Client: The target is GM23030, from the melanogaster group.

Target sequence: MMQSNRMTTTLKMTNLLLAVACAAVLMGSATADEEEVSMTVDEVVELIEPFGEGCTPKPEREHIVEMVLNKEDAKHESKCFRHCMLEQFELMPEGQLQYNEDKTVDMINMMFPDREDDGRRIIKTCNEQLKAEQDKCEAAHGIAMCMLREMRSSGFKIPEVKE

Starting minibinder sequence: PNEPFPGFTPRDYVLFGKRILKLHRKYGISVHQVVEAYVEAGEEYPDPEEVYRRALEILSEKYPPVEGQ

Here is the predicted structure of the unmutated complex.
């Protein structure tokens, strides 16, 4: 018989790694690399690099860095790596060109409690904004960039890198 | 609500990331194996420092320390 505990553990593991990656990107400023609890870009890259091994195209380190930094002008390979990770975390399920609303809200709510309604509105808006996009890599990237913009304008406290 | 470890802050997750990398290297195991121990520890403890301590116990039981560690 299938083990429900195995599915639950795998989902928790995936969500934990995604939460760590998101928190590190949101808080991992290079200007604070001496803090015990902060992560440098290099540390975040090392943590998520294994997720690139099964991806097509296989990302180079520079593509992983671009994704971590949320570069709007990222290379196509970087956008494809983002899609590959989102697929692995079931945020952008296989065969789909949009983020799964419920799972994306769950991730946003984990980082920003009590903002569920705002988070759900934002992902709906961004999925709609990119609905015409037919390239999964471009969709993954474009929706992510849209969400970051909408979250900042809606008062989500997204840490800035140095300054 | 929808979080793996209720009551954990984003800073708590960053700390997990740094500790995951340290343990990954210390025991010579994959990041996924370290995270697996964290998930198990998190089912028992809500406090980030207790989760870390328990994860260390679990890892030491499952993966004997590499000589010189």
């Amino acid at each position: 018989m299938m083990q429900s505990n195995r599915m639950t553990t795998t989902l928790k593991m995936t969500n934990l790694l995604l939460a760590v990656a998101c928190a590190a990107v949101l808080m991992g400023s290079a200007t604070a690399d001496e803090e015990e609890v902060s992560m440098t870009v290099d540390e975040v890259v090392e943590l998520i690099e294994p997720f690139g091994e099964g991806c097509t195209p296989k990302p180079e380190r520079e593509h992983i860095v671009e994704m971590v930094l949320n570069k709007e002008d990222a290379k196509h390979e970087s956008k494809c790596f983002r899609h590959c990770m989102l697929e692995q975390f079931e945020l952008m399920p296989e065969g789909q060109l949009q983020y799964n609303e419920d799972k994306t809200v769950d991730m946003i709510n984990m980082m920003f409690p009590d903002r569920e309604d705002d988070g759900r509105r934002i992902i709906k808006t961004c999925n709609e904004q990119l609905k015409a996009e037919q390239d999964k890599c471009e969709a993954a990237h474009g929706i992510a960039m849209c969400m970051l913009r909408e979250m900042r304008s809606s008062g989500f406290k997204i840490p800035e890198v140095k300054e | 609500p929808n979080e793996p470890f209720p009551g954990f802050t984003p800073r708590d997750y960053v700390l997990f990331g740094k500790r995951i990398l340290k343990l990954h290297r210390k025991y010579g195991i994959s990041v996924h194996q370290v995270v697996e121990a964290y998930v198990e520890a998190g089912e028992e403890y809500p406090d980030p420092e207790e989760v870390y301590r328990r994860a260390l116990e679990i890892l030491s039981e499952k993966y004997p320390p590499v000589e010189g560690q």

Consultant: All structures and outcomes here are computed predictions, not laboratory measurements.

Client: The first variant is H32F, in the binder's second helix. How does it fare?

Consultant: The starting design has no reliable placement on the target, so the partners of His32 are unknown. The edit is predicted to be deleterious. Placement stays uncertain with the more hydrophobic phenylalanine, so no contact explains the loss.

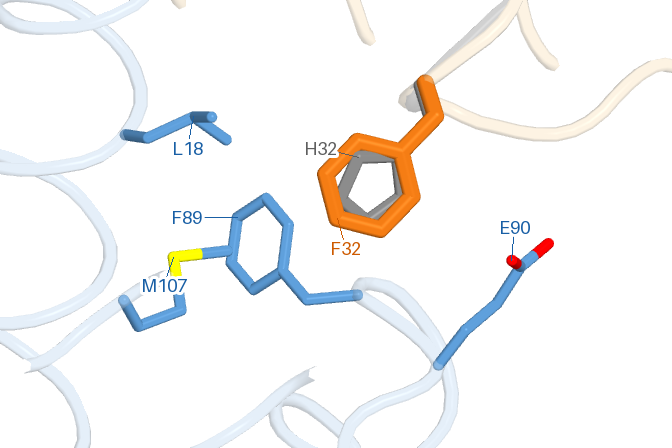
H32F, with the old binder overlaid on the new pose, shows the old side chain in gray, the new in orange, and target Leu18, Phe89, Glu90 and Met107 in blue. In every panel, a dashed line is a polar contact in that particular model; a bond that most other predictions lack is treated as absent in the text.

Client: What about V14L, in the first helix?

Consultant: Binder Val14 likewise has no assignable contacts. The edit is predicted to be neutral and is not kept. One extra carbon does not settle how the binder sits.

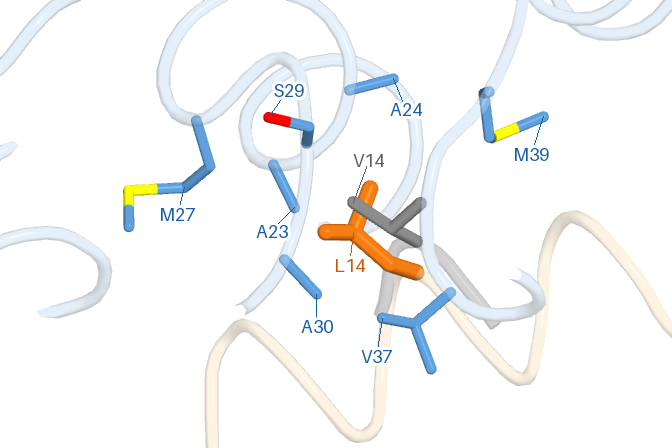
V14L is shown with target Ala23, Ala24, Met27 and Val37.

Client: And K18L together with L21A, both in the first helix?

Consultant: Neither original residue can be placed against the target. This variant is inferior by the score and still lacks a dependable pose. It removes a positive charge and shortens a hydrophobic side chain, and those effects cannot be separated.

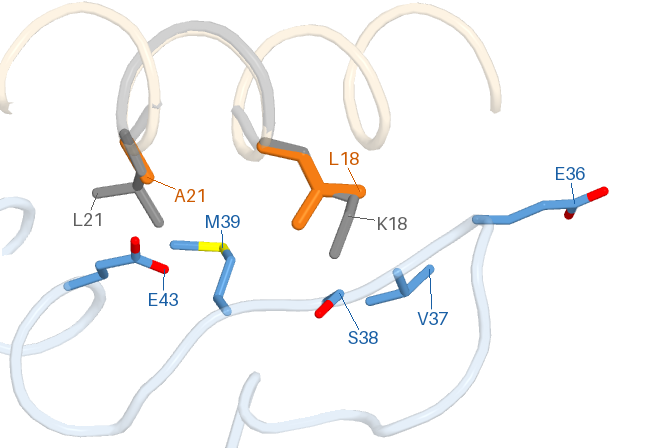
K18L and L21A appear with target Val37, Ser38, Met39 and Glu43, the old binder overlaid on the new pose.

Client: Y13F takes the hydroxyl off a first-helix tyrosine whose partners are unclear. Does that matter?

Consultant: It is level by the score, so the starting design stays. The variant does have a credible pose, with binder Phe13 against target Leu16 and Ala19. Those nonpolar neighbours suit a phenyl ring, though no advantage follows.

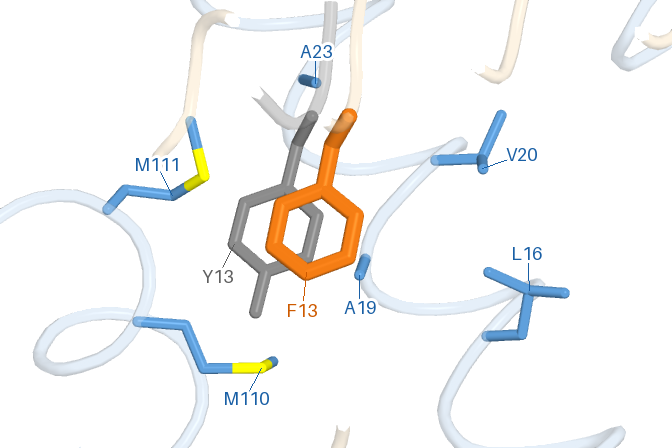
Y13F is shown with target Leu16, Ala19, Val20 and Met110.

Client: What does P10V do, at the start of that helix?

Consultant: Binder Pro10 has no trustworthy contacts in the starting design. The edit is predicted to be neutral and is left behind. Val10 rests against target Met27 and Met111, which suggests that either small nonpolar residue can serve here.

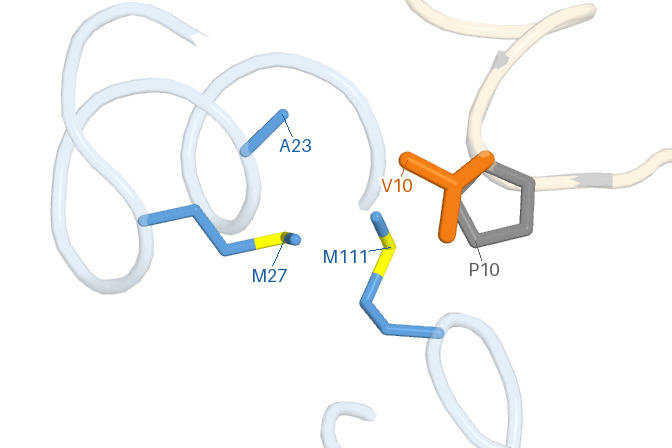
P10V is shown with target Ala23, Met27 and Met111.

Client: Next come L21K in the first helix and E36L in the second, as a pair.

Consultant: What the old residues touch is unresolved. Together the edits are predicted to diminish binding. One adds a charge and the other removes one, but the pose remains uncertain and neither can be singled out.

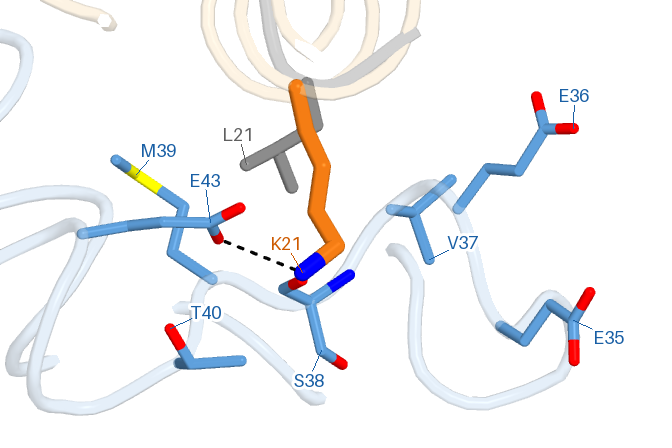
L21K appears with target Val37, Ser38, Met39 and Glu43, the old binder overlaid on the new pose.

Client: How about R25V, late in the first helix?

Consultant: Binder Arg25 has no defined partner at this stage. By the score, valine is inferior, and the pose is still unclear. Losing the charge or weakening the helix could each contribute.

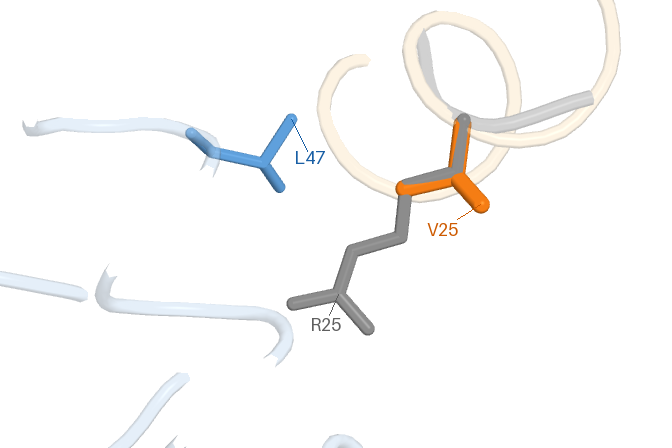
R25V appears with target Leu47, the old binder overlaid on the new pose.

Client: What happens with P4R in the opening loop plus G17V in the first helix?

Consultant: Again the original contacts are unknown. The combination is predicted to be deleterious. It swaps a rigid proline for a charged residue and adds bulk at a glycine, but there is no reliable pose to show which matters.

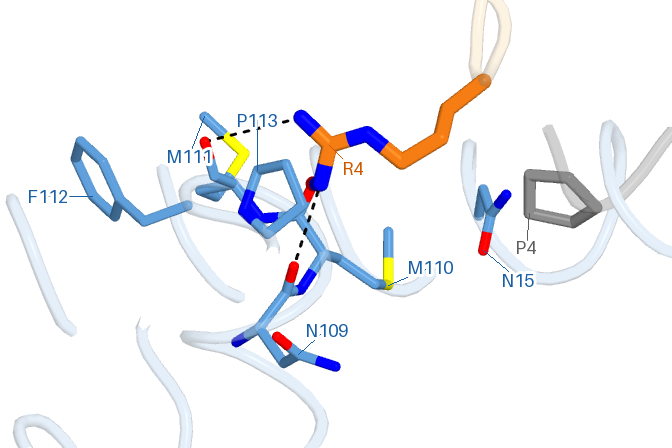
P4R appears with target Asn15, Met110 and Met111, the old binder overlaid on the new pose.

Client: And K18S alone, at the first-helix lysine whose partners are undetermined?

Consultant: It is predicted to diminish binding, and the binder remains hard to place. Both variants lacking binder Lys18 lose ground, so its length or charge may be useful.

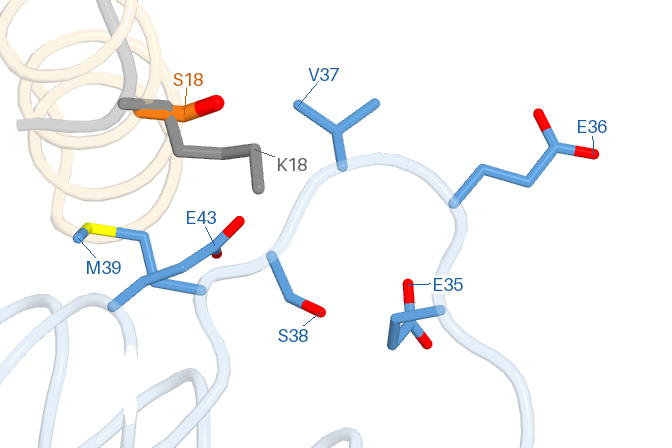
K18S is shown with target Glu35, Glu36, Ser38 and Glu43.

Client: V35A trims a second-helix residue, also without known contacts. What is the result?

Consultant: This variant is superior by the score and becomes the best design so far. It has a credible pose, with binder Ala35 against target Met13 and Leu17. Valine branches close to the backbone and favors helices less than alanine does, so the edit may steady the helix or ease its fit.

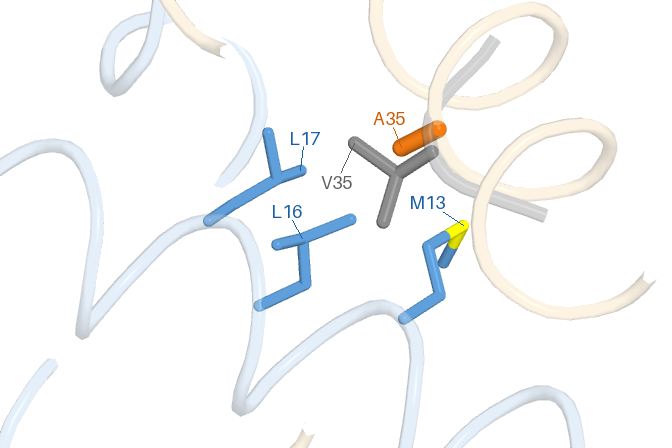
V35A is shown with target Met13, Leu16 and Leu17.

Client: With Ala35 carried forward, what do Y13T and H24R do in the first helix?

Consultant: Binder Tyr13 lies against target Leu16, Ala19, Val20 and Met110, while binder His24 only grazes target Glu46. The pair is predicted to be deleterious, and the pose becomes uncertain. Threonine probably cannot cover the ring's hydrophobic patch, although the arginine may contribute too.

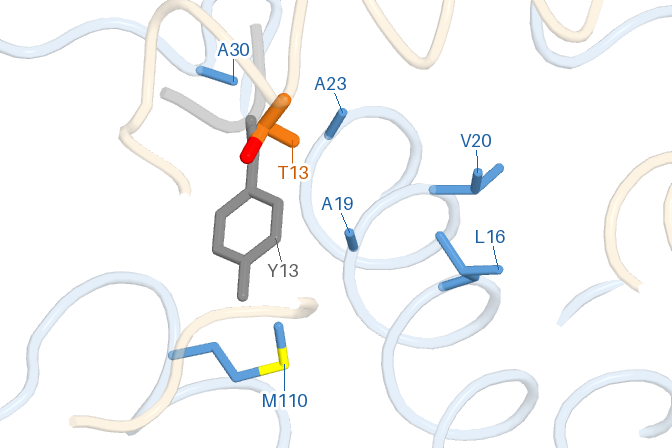
Y13T is shown with target Leu16, Ala19, Val20 and Met110.

Client: What if that tyrosine, on the same patch, gets Y13F now that Ala35 is present?

Consultant: Once more the edit is predicted to be neutral, and Tyr13 stays. Phenylalanine keeps the same partners, though binder Pro4 loses its contact with target Leu16. The ring appears to matter more than the hydroxyl.

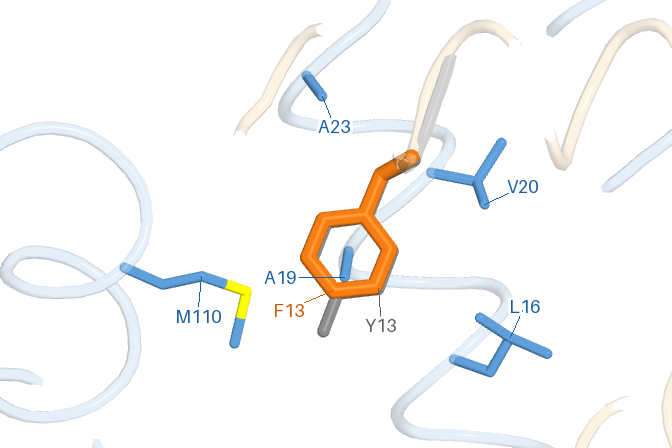
Y13F is shown with target Leu16, Ala19, Val20, Ala23 and Met110.

Client: Binder Leu15, in the first helix, just brushes target Val37. How does L15Y fare?

Consultant: It is inferior by the score, and the binder can no longer be placed reliably. A larger, more polar side chain may fit poorly, but so faint a contact does not explain the result.

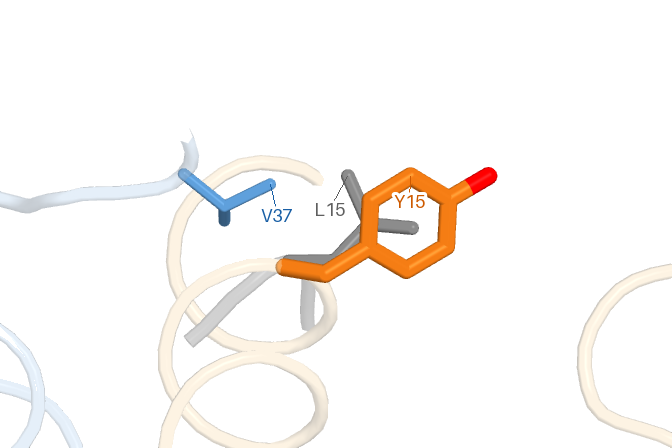
L15Y appears with target Val37, the variant overlaid on the earlier design's pose.

Client: What about Y13H with L21F, in the same helix?

Consultant: Binder Tyr13 covers the patch around target Leu16 and Val20, and binder Leu21 meets target Glu43, Glu46 and Leu47. The pair is predicted to diminish binding sharply, leaving no dependable pose. Histidine may be too polar for its patch, or phenylalanine too bulky for its site, but neither edit is isolated.

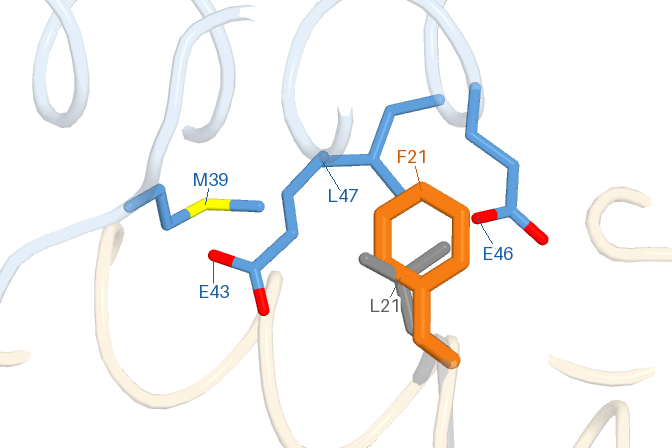
L21F appears with target Met39, Glu43, Glu46 and Leu47, the variant overlaid on the earlier design's pose.

Client: Binder Phe16, also in the first helix, contacts target Leu16. What does F16I do?

Consultant: It is predicted to boost binding greatly, and it joins Ala35 in the best design so far. Binder Ile16 reaches both Leu16 and Val20 of the target. Elsewhere, binder Pro4 gains contact with target Met110, and binder Glu36 with target Met13. Replacing the broad ring with a compact aliphatic group probably lets the surfaces sit closer.

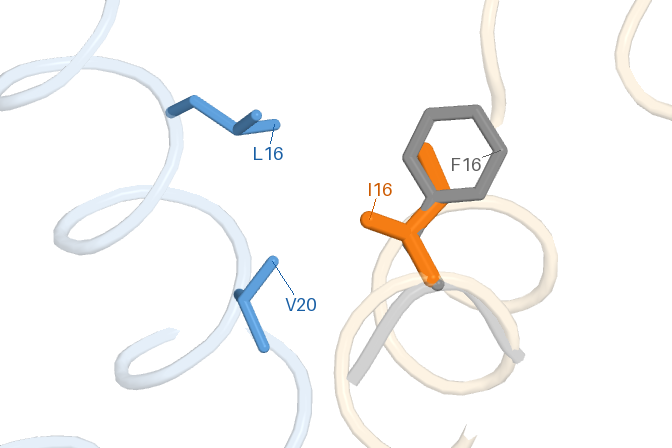
F16I is shown with target Leu16 and Val20.

Client: On that background, A35Y replaces the alanine touching target Met13 and Leu17. How does it compare?

Consultant: Tyrosine is predicted to be deleterious. It contacts target Leu16, Leu17 and Phe51 but gives up Met13, and binder Val31 loses target Leu17. A rigid ring with a polar tip may be an awkward fit in this hydrophobic site, despite reaching new neighbours.

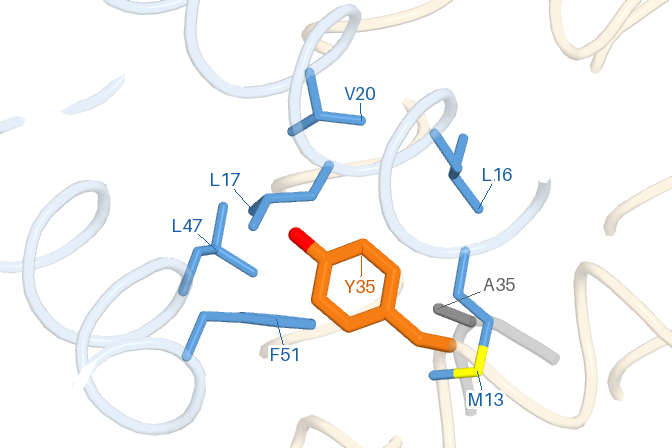
A35Y is shown with target Met13, Leu16, Leu17 and Phe51.

Client: And V14W in the first helix with V39H in the second?

Consultant: Binder Val14 sits against target Ala23, Val37 and Ser38, and binder Val39 against target Lys12 and Met13. The variant is far inferior by the score, and its placement is uncertain. Either ring could crowd a site suited to a small side chain.

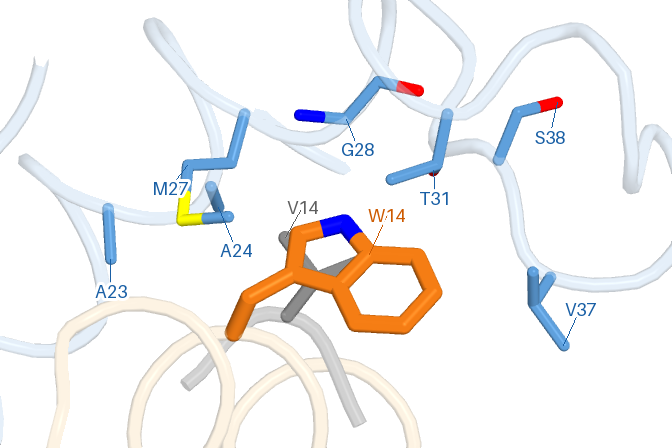
V14W is shown with target Ala23, Met27, Val37 and Ser38.

Client: What about P1S, at the binder's N-terminus, together with A35L?

Consultant: Binder Pro1 has no lasting target contact, and Ala35 touches target Met13 and Leu17. The pair is predicted to be beneficial, and both edits are kept. Ser1 finds no steady partner either, while Leu35 nestles against target Met13, Leu16 and Phe51. Binder Val31 loses its packing with target Leu17, as does binder Glu36 with target Met13. Leucine is the likelier contributor, being helix-friendly and more adaptable than tyrosine, but no variant separates the two edits.

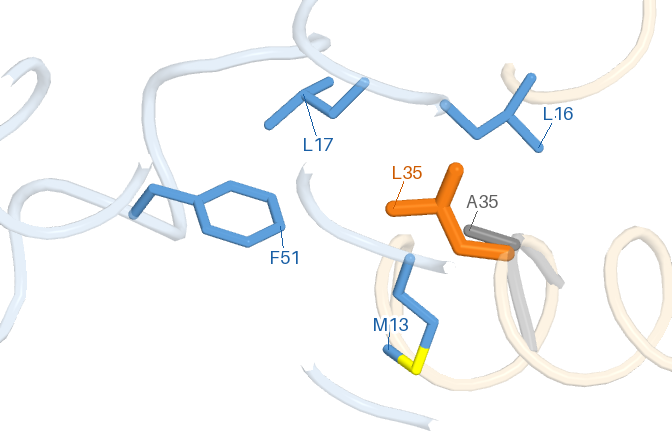
A35L is shown with target Met13, Leu16, Leu17 and Phe51.

Client: From there, what do F5D in the opening loop and E36I in the second helix do?

Consultant: Binder Phe5 leans on target Leu16, while binder Glu36 only skims target Thr9 and Met13. This pair is predicted to be strongly deleterious. Asp5 holds no steady contact, and neighbouring Pro4 loses target Asn15, Leu16 and Ala19. Binder Ile36 meets target Met13 and binder Val14 gains target Met27, without making up the loss. A charge in place of the ring plausibly pulls the loop off its hydrophobic patch, though E36I may share the blame.

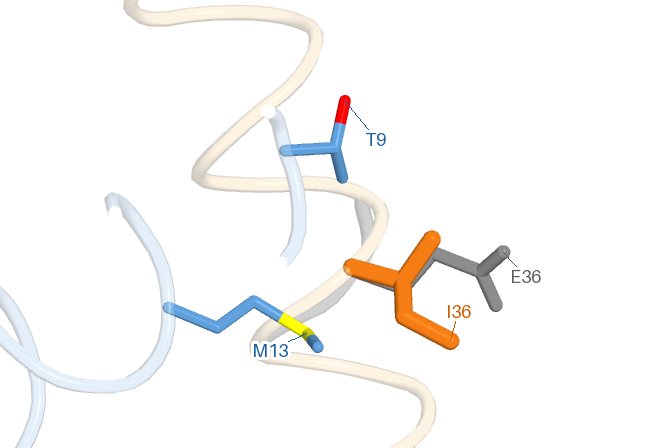
E36I is shown with target Thr9 and Met13.

Client: Which design ranks highest overall?

Consultant: The one carrying P1S, F16I and V35L relative to the start. It is far superior to the starting design by the score, and its interface is predicted with confidence.

Final sequence: SNEPFPGFTPRDYVLIGKRILKLHRKYGISVHQVLEAYVEAGEEYPDPEEVYRRALEILSEKYPPVEGQ

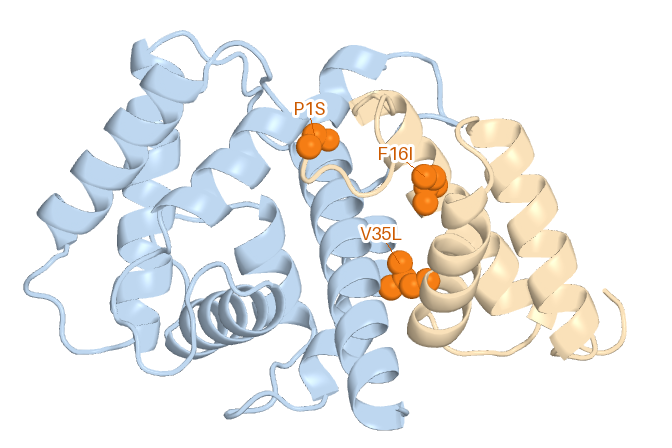
The whole final complex shows the target in pale blue and the binder in pale orange, with the side chains changed by P1S, F16I and V35L as orange spheres.

Client: So what does this target want from a binder?

Consultant: The predictions favor a closely fitted hydrophobic centre around target Met13, Leu16, Val20 and Phe51. The clearest preference is for isoleucine over phenylalanine at binder position 16. At position 35 they favor a helix-friendly aliphatic residue, alanine or probably better leucine, over valine or tyrosine. Position 13 accepts either tyrosine or phenylalanine against target Leu16, Ala19 and Val20.

Around that centre, binder Pro4, Phe5 and Tyr38 also cover target Leu16, and binder Pro10 meets target Met27 and Met111. Binder Ile20 and Leu21 lie against target Leu47, binder His32 against target Met13, Pro50 and Phe51, and the binder's Val14 and Val39 supply small nonpolar contacts.

At the rim, the final model pairs opposite charges: binder Arg11 with target Glu34, binder Lys18 with target Glu43, binder Arg25 with target Glu46, and binder Glu43 with target Lys12. Lys18 also hydrogen-bonds to the backbone of target Ser38. These contacts may explain the earlier losses on replacing Lys18 or Arg25.

The predictions also disfavor tyrosine at binder position 15 and phenylalanine at 32. With less certainty, because the edits come in pairs, they argue against a charge at 5, threonine or histidine at 13, and rings at 14, 21 or 39.